# Fitting a Minibinder to an Anti-Sigma Factor Antagonist

Let us begin with an arginine. It stood on a helix of our target, an anti-sigma factor antagonist from the FCB group of bacteria, offering both a charged tip and a long, greasy stem. Beside it ran a hydrophobic surface bordered by charged residues.

The target sequence was: MRIDIKWQREGDIAIAALLGRIDSSNSNHLLTMLEEGIEPSDRALLLDFEKVSFISSAGLRVCLILAKKLSGEGKAFEICSLSDLNREVVAVSGFDELIPVRDATEDALSSLQSS

The starting design, a helical minibinder of 67 residues, was: MRRRFTEAELRRLLTPEEFRAYEYYRRVIAGGAGGNLEDLFEDEDATDKAFDYLFDIIAAVRRRRAQ

Computed backbone of the complex, before any changes:
Amino acid sequence: MRIDIKWQREGDIAIAALLGRIDSSNSNHLLTMLEEGIEPSDRALLLDFEKVSFISSAGLRVCLILAKKLSGEGKAFEICSLSDLNREVVAVSGFDELIPVRDATEDALSSLQSS
Amino acid sequence: MRRRFTEAELRRLLTPEEFRAYEYYRRVIAGGAGGNLEDLFEDEDATDKAFDYLFDIIAAVRRRRAQ
Repeated sequence: MRIDIKWQREGDIAIAALLGRIDSSNSNHLLTMLEEGIEPSDRALLLDFEKVSFISSAGLRVCLILAKKLSGEGKAFEICSLSDLNREVVAVSGFDELIPVRDATEDALSSLQSS
Repeated sequence: MRRRFTEAELRRLLTPEEFRAYEYYRRVIAGGAGGNLEDLFEDEDATDKAFDYLFDIIAAVRRRRAQ
């Protein structure tokens, strides 16, 4: 089972477009790839889940680990394009009180650019 | 616009026992009022169990709302 990242940048906002499935077998590897792909000049990170077919509990925990790390570095962090099911879990859990969750890339970029 | 489940809907669609468990696991993820990133990851197993339960709760609520 494989997860890949396609990196893009809009100015000082890094966009990690995730591709594939995220489960307990690859979640630590995903965290490592994200940490290694973030550059010192990045002010913000956006995770784009549009091409993610499945995310497990371990994958959501990785998002929280990353949020804590980036907060400690003074970097903004948002996620976007979650499936309906995942968006509902994120909302009822209070995850979105910790990490802003947006419908689409454009909404997240607008938010990150105005802050 | 996607409709989030409100707390009132959760109370209606969940048994009292299920709702109390949901409240407990929500606190594991988000903590008390306002959430606190600094308290995260003290127990990775508890965090994963909380998300697992919340996935189950959402599946149940979706079925019950569709009925």

That arginine was the target's Arg61, and the binder laid its third helix alongside it. Every complex you will meet was modelled and every binding outcome predicted, with nothing measured.

## 1. Y22E/L37K/E44K

The first candidate changed three binder residues. Tyr22 had rested on the target's Val92, Leu37 on its Ala67 and Leu98, and Glu44 had formed a salt bridge with its Arg61.

The prediction to note was that this trio greatly weakened affinity. No reliable bound arrangement emerged. Placing lysine beside arginine and charges against hydrophobic residues could all have hurt, but the blame could not be divided.

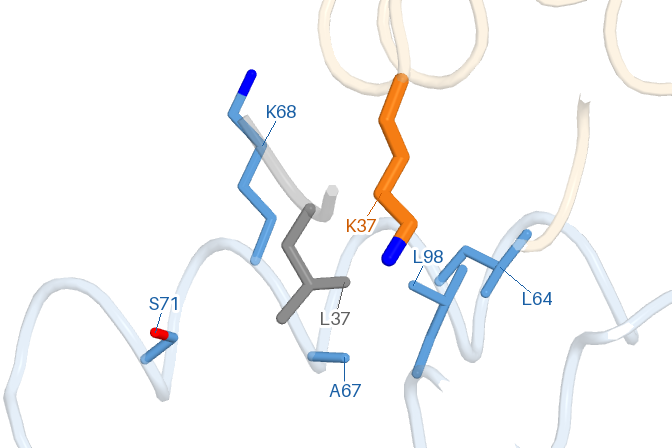
L37K is laid onto the earlier design's pose, with the old side chain gray, the new one orange, and target residues including Ala67, Lys68 and Leu98 blue. Dashes in these pictures mark polar contacts in a single prediction; some don't hold up in repeat predictions, and the text doesn't count them.

## 2. A59R

Ala59, on the binder's third helix, had made no lasting contact with the target.

The binder bearing A59R was predicted to stick better than the current lead, and took its place. Arg59 only grazed the target's Leu85, so the contacts did little to explain the gain.

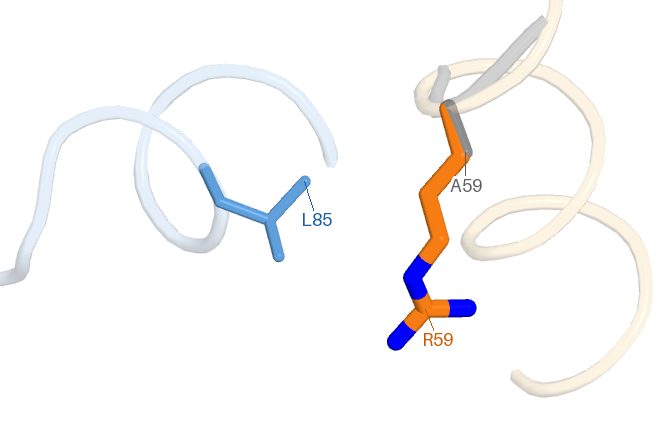
A59R is shown beside the target's Leu85.

## 3. R26H/G32A/F41Y

On the binder's second helix, Arg26 had touched the target's Val92 and Ser93, hydrogen-bonded to the Val92 backbone and paired with Glu97, while Gly32 had no steady partner. On the third, Phe41 had lain against the target's Leu64, Ile65 and Lys68.

Relative to the current lead, this combination seemed to favor complex formation in the model, and it was carried forward. His26 kept the backbone bond without the salt bridge, Ala32 brushed the target's Lys68, and Tyr41 stayed on Ile65 while hydrogen-bonding to the target's Lys69.

Their neighbors shifted too. Binder Ala33 picked up the target's Lys68 and Leu98, binder Ala30 left Gly94, and binder Leu37 left Ala67 and Leu98. The tyrosine hydroxyl may have suited this lysine-rich edge, but no substitution could be credited alone.

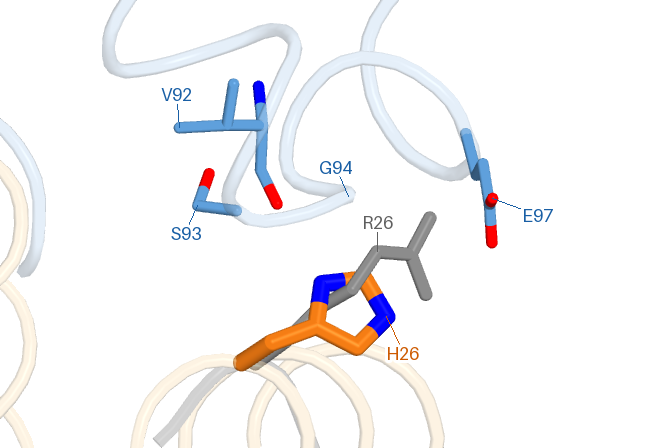
R26H appears with the target's Val92, Ser93, Gly94 and Glu97.

## 4. L37V

By now Leu37, at the start of the binder's third helix, sat against the target's Ile65, Lys68 and Lys69.

Swapped into the current lead, L37V impaired predicted binding and was dropped. Valine touched the same residues, and binder Tyr41 even added packing against Lys69. Perhaps the shorter, beta-branched side chain fitted less snugly or suited the helix less well.

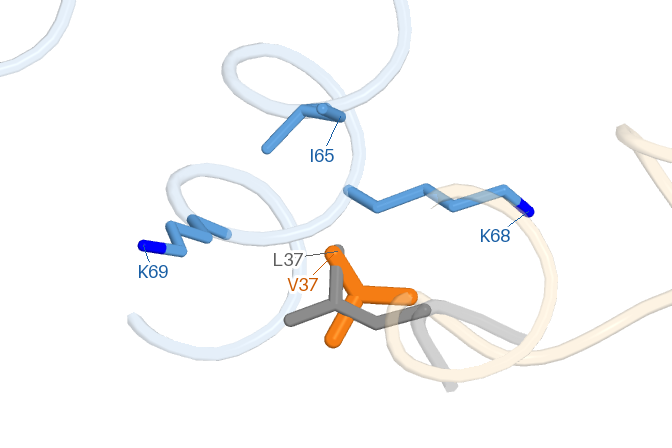
L37V faces the target's Ile65, Lys68 and Lys69.

## 5. H26Y/F55M/I58V

Binder His26 had hydrogen-bonded to the backbone of the target's Val92. On the third helix, Phe55 had covered the target's Leu60 and Val89, and Ile58 its Leu85, Glu88, Val89 and Val92.

By the model's reckoning, this variant was a far weaker binder than the current lead, which stayed. Its position on the target was too uncertain to read contacts from. Trimming two hydrophobic neighbors while enlarging residue 26 may have spoiled the fit.

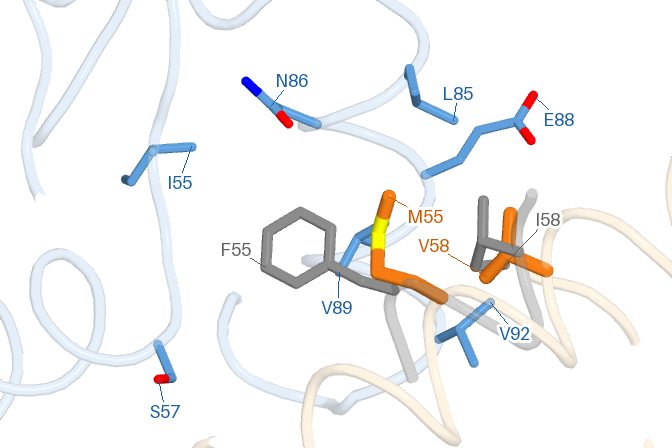
I58V and F55M are shown with target residues including Leu85, Glu88, Val89 and Val92.

## 6. N36Q

Asn36, in the loop before the binder's third helix, had only skimmed the target's Lys68.

Note that N36Q left predicted affinity essentially as it was, and it was not kept. Glutamine skimmed the same lysine, suggesting that a longer amide found nothing more to hold.

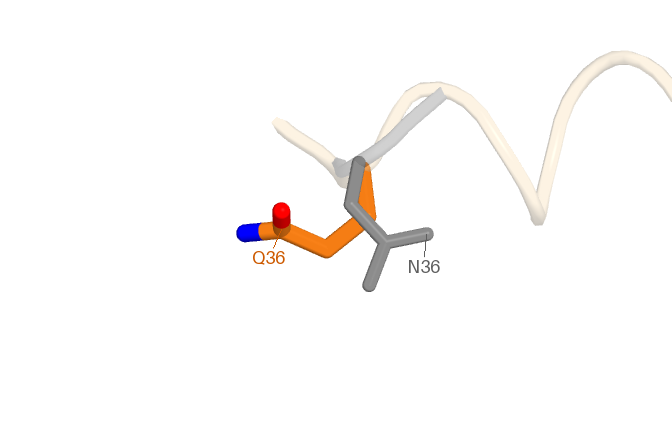
N36Q is shown with no target residue near enough to draw.

## 7. L37A

This candidate returned to binder Leu37, still nestled against the target's Ile65, Lys68 and Lys69.

The binder bearing L37A was expected to stick worse than the current lead, so leucine remained. Alanine reached only Lys68. Taken with the valine result, this suggested that leucine's length and shape mattered for covering the isoleucine and the lysines' hydrocarbon stems.

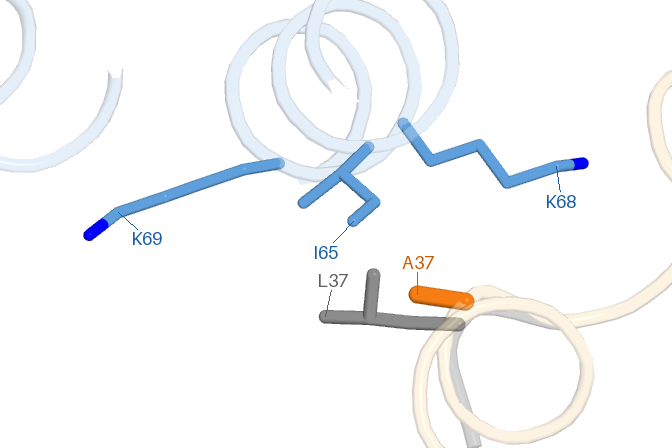
L37A appears opposite the target's Ile65, Lys68 and Lys69.

## 8. L40I/E44A/I58V

All three substitutions lay on the binder's third helix. Leu40 had touched the target's Leu64, Ile65 and Lys68, Glu44 had paired with its Arg61, and Ile58 had met its Leu85, Glu88, Val89 and Val92.

Relative to the current lead, the set seemed to leave modelled complex formation unaffected, and it was not adopted. Ile40 added Arg61, Val58 kept its partners, and Ala44 still touched Arg61, though without a salt bridge. Elsewhere, binder Phe51 reached the target's Ser93, and binder Arg65 paired with Glu88. The lost bridge was apparently either dispensable or offset by these gains.

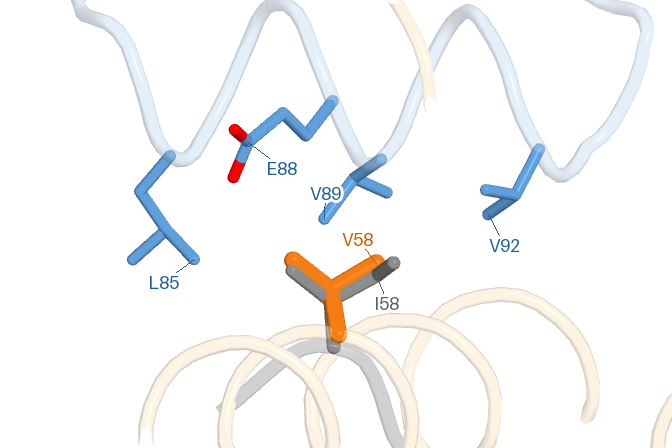
I58V sits among the target's Leu85, Glu88, Val89 and Val92.

## 9. E7L/H26K/D48N

Glu7, on the binder's first helix, had no steady partner, and His26 had bonded to the target's Val92 backbone. Asp48, on the third helix, had engaged the target's Ser57 and Ala58 and formed a salt bridge with Arg61.

Swapped into the current lead, these changes severely impaired computed binding and were discarded. Leu7 stayed out of contact, Lys26 leaned on the target's Ser93 instead, and Asn48 kept Ser57 but lost Ala58 and Arg61. Among other shifts, binder Ile29 left Ser93. Removing a charge partner of Arg61 was a plausible cause, although D48N was never tested alone.

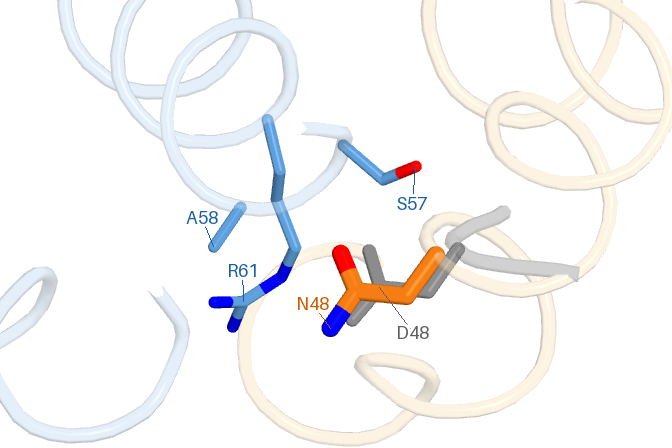
D48N is shown with the target's Ser57, Ala58 and Arg61.

## 10. R2K

Arg2, in the binder's opening loop, had lain against the target's Arg87.

By the model's reckoning, the R2K variant was about as good a binder as the current lead, which was retained. Lysine formed a salt bridge with the target's Asp103 instead. Such a pair on a flexible end probably earned little, because water competes for exposed charges.

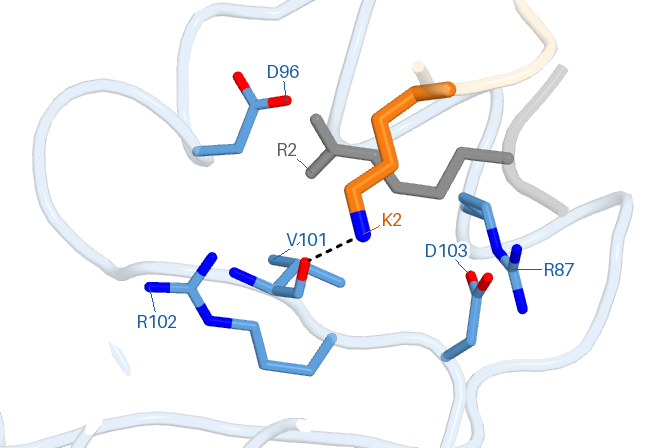
R2K appears with target residues including Arg87, Asp96 and Asp103.

## 11. A33I

Ala33, near the end of the binder's second helix, had touched the target's Leu98 and hydrogen-bonded through its own backbone to the target's Lys68.

The note on A33I was that it improved predicted affinity, making this candidate the current lead. Isoleucine preserved both interactions and also reached the target's Gly94, while binder Phe51 gained Ser93. The larger side chain likely filled hydrophobic space that alanine had left open.

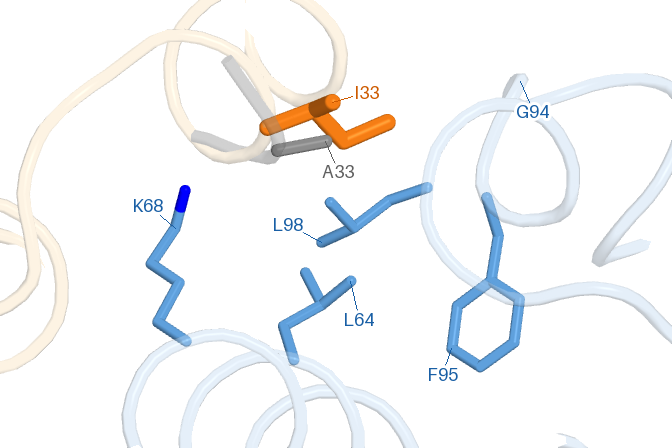
A33I is shown with the target's Leu64, Lys68, Gly94, Phe95 and Leu98.

## 12. T47V

Thr47, on the binder's third helix, had leaned against the target's Arg61.

The binder bearing T47V was predicted to stick about as well as the current lead, and threonine stayed. Valine, similar in shape, met the same arginine, so the hydroxyl seemed unimportant. Binder Arg2 and Ile33 lost touch with the target's Arg87 and Gly94, respectively, at no evident cost.

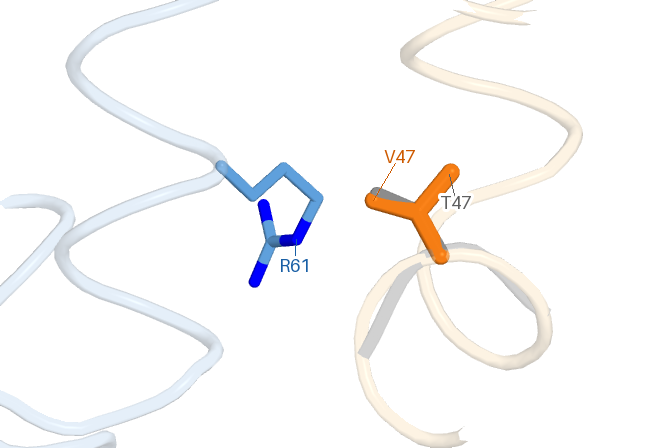
T47V lies next to the target's Arg61.

## 13. A30Q/G34H/I58V

On the binder's second helix, Ala30 had no stable contact and Gly34 had scarcely reached the target's Lys68. Binder Ile58 still occupied the target patch running from Leu85 to Val92.

Relative to the current lead, these substitutions seemed to make no real difference to predicted complex formation, and none was kept. Gln30 hydrogen-bonded to the target's Ser93 backbone, His34 grazed its Lys68 and Glu97, and Val58 held the same patch. Binder Arg4 lost a salt bridge to the target's Asp96, so small gains and losses may have cancelled.

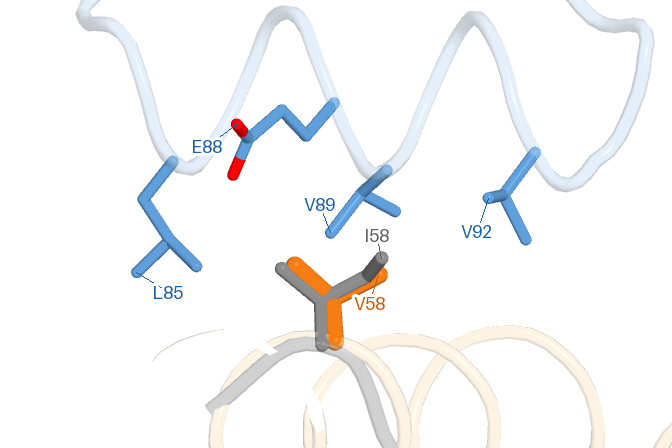
I58V is drawn against the target's Leu85, Glu88, Val89 and Val92.

## 14. L40I/T47V/D56W

Along the binder's third helix, Leu40 had contacted the target's Leu64, Ile65 and Lys68, and Thr47 its Arg61. Binder Asp56 had no regular partner.

Swapped into the current lead, this combination did not appreciably alter predicted binding, and it was set aside. Ile40 again added Arg61, Val47 retained it, and Trp56 found no steady contact. Even a large aromatic ring apparently offered nothing without a surface to meet.

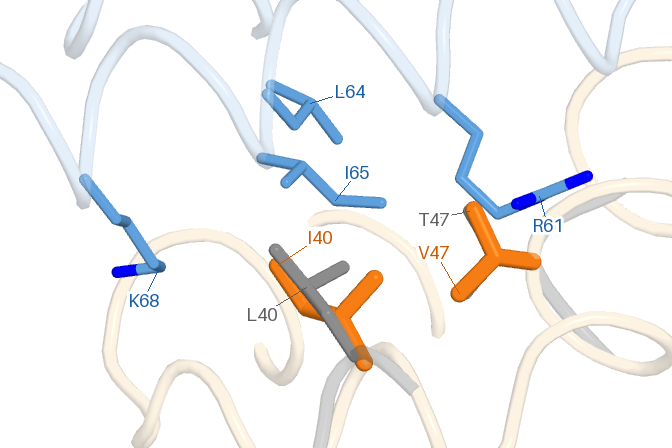
L40I and T47V appear with the target's Arg61, Leu64, Ile65 and Lys68.

## 15. Y22R

Tyr22, on the binder's second helix, had rested against the target's Val92.

By the model's reckoning, the Y22R variant was a much weaker binder than the current lead, so tyrosine stayed. Arginine still touched Val92 and even hydrogen-bonded to its backbone. But the binder's opening loop traded partners, losing the target's Arg87, Glu88 and Asp96 while making new contacts with Ala91 and Glu97. The ring may have both covered Val92 and steadied that loop in a way a flexible, charged chain could not.

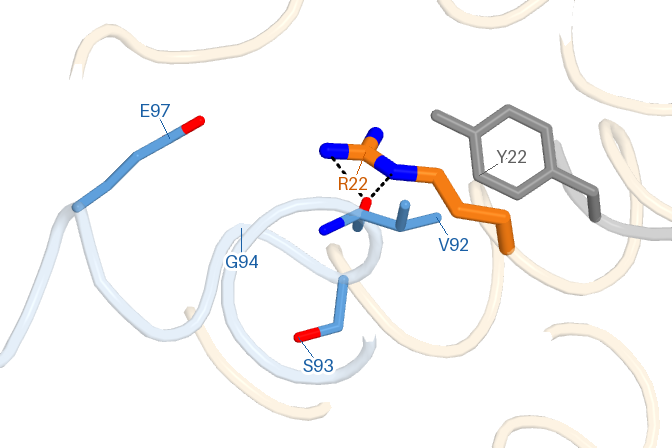
Y22R is shown near the target's Val92, Ser93, Gly94 and Glu97.

## 16. F55K

Phe55, on the binder's third helix, had pressed against the target's Leu60 and Val89.

Note that F55K weakened predicted affinity relative to the current lead, and it was not taken up. Lysine kept Val89 and hydrogen-bonded to the backbone of the target's Ile55, but lost Leu60, while binder Phe51 slipped off Ser93. The new bond probably could not repay the cost of putting a charge where a hydrophobic ring had been.

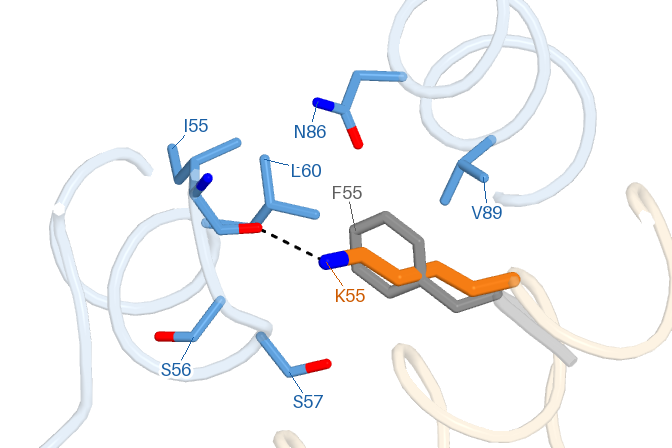
F55K appears with target residues including Ile55, Leu60 and Val89.

## What the target asked of a binder

The best design was candidate 11, carrying R26H/G32A/A33I/F41Y/A59R. It was predicted to bind far better than the starting design, and its interface was modelled with confidence.

Its sequence was: MRRRFTEAELRRLLTPEEFRAYEYYHRVIAGAIGGNLEDLYEDEDATDKAFDYLFDIIRAVRRRRAQ

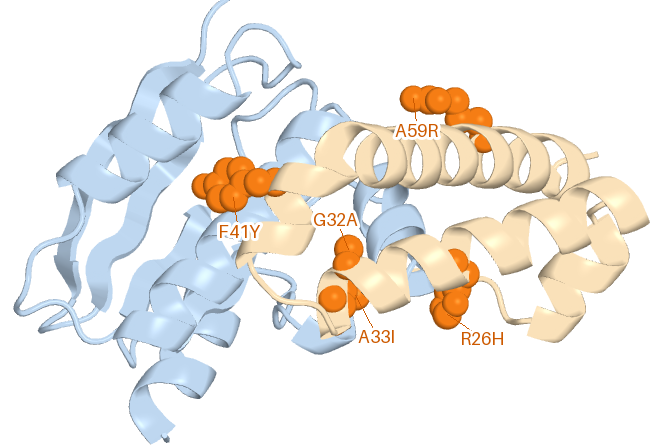
The whole final complex shows the target in pale blue and the binder in pale orange, with side chains that differ from the start as orange spheres.

So what did the predictions favor? At the center, they favored hydrophobic cover, with binder Phe51 and Phe55 over the target's Leu60 and its neighbors, and binder Tyr22 on Val92. Phe51 was never varied, so its role rested on contacts alone. Near the target's Lys68, they preferred isoleucine to alanine at binder position 33, and leucine to smaller residues at 37. The binder's His26, Ala32 and Tyr41 were supported only as a group, and its Arg59 helped for unclear reasons.

Around the target's Arg61, where we began, they appeared to favor an acid at binder position 48, whereas 47 accepted valine. Within combinations, the binder also tolerated isoleucine at 40, alanine at 44 and valine at 58.

Above all, the predictions argued against shortening binder Leu37 or trading the rings at 22 and 55 for charged side chains, even when the trade brought a new hydrogen bond.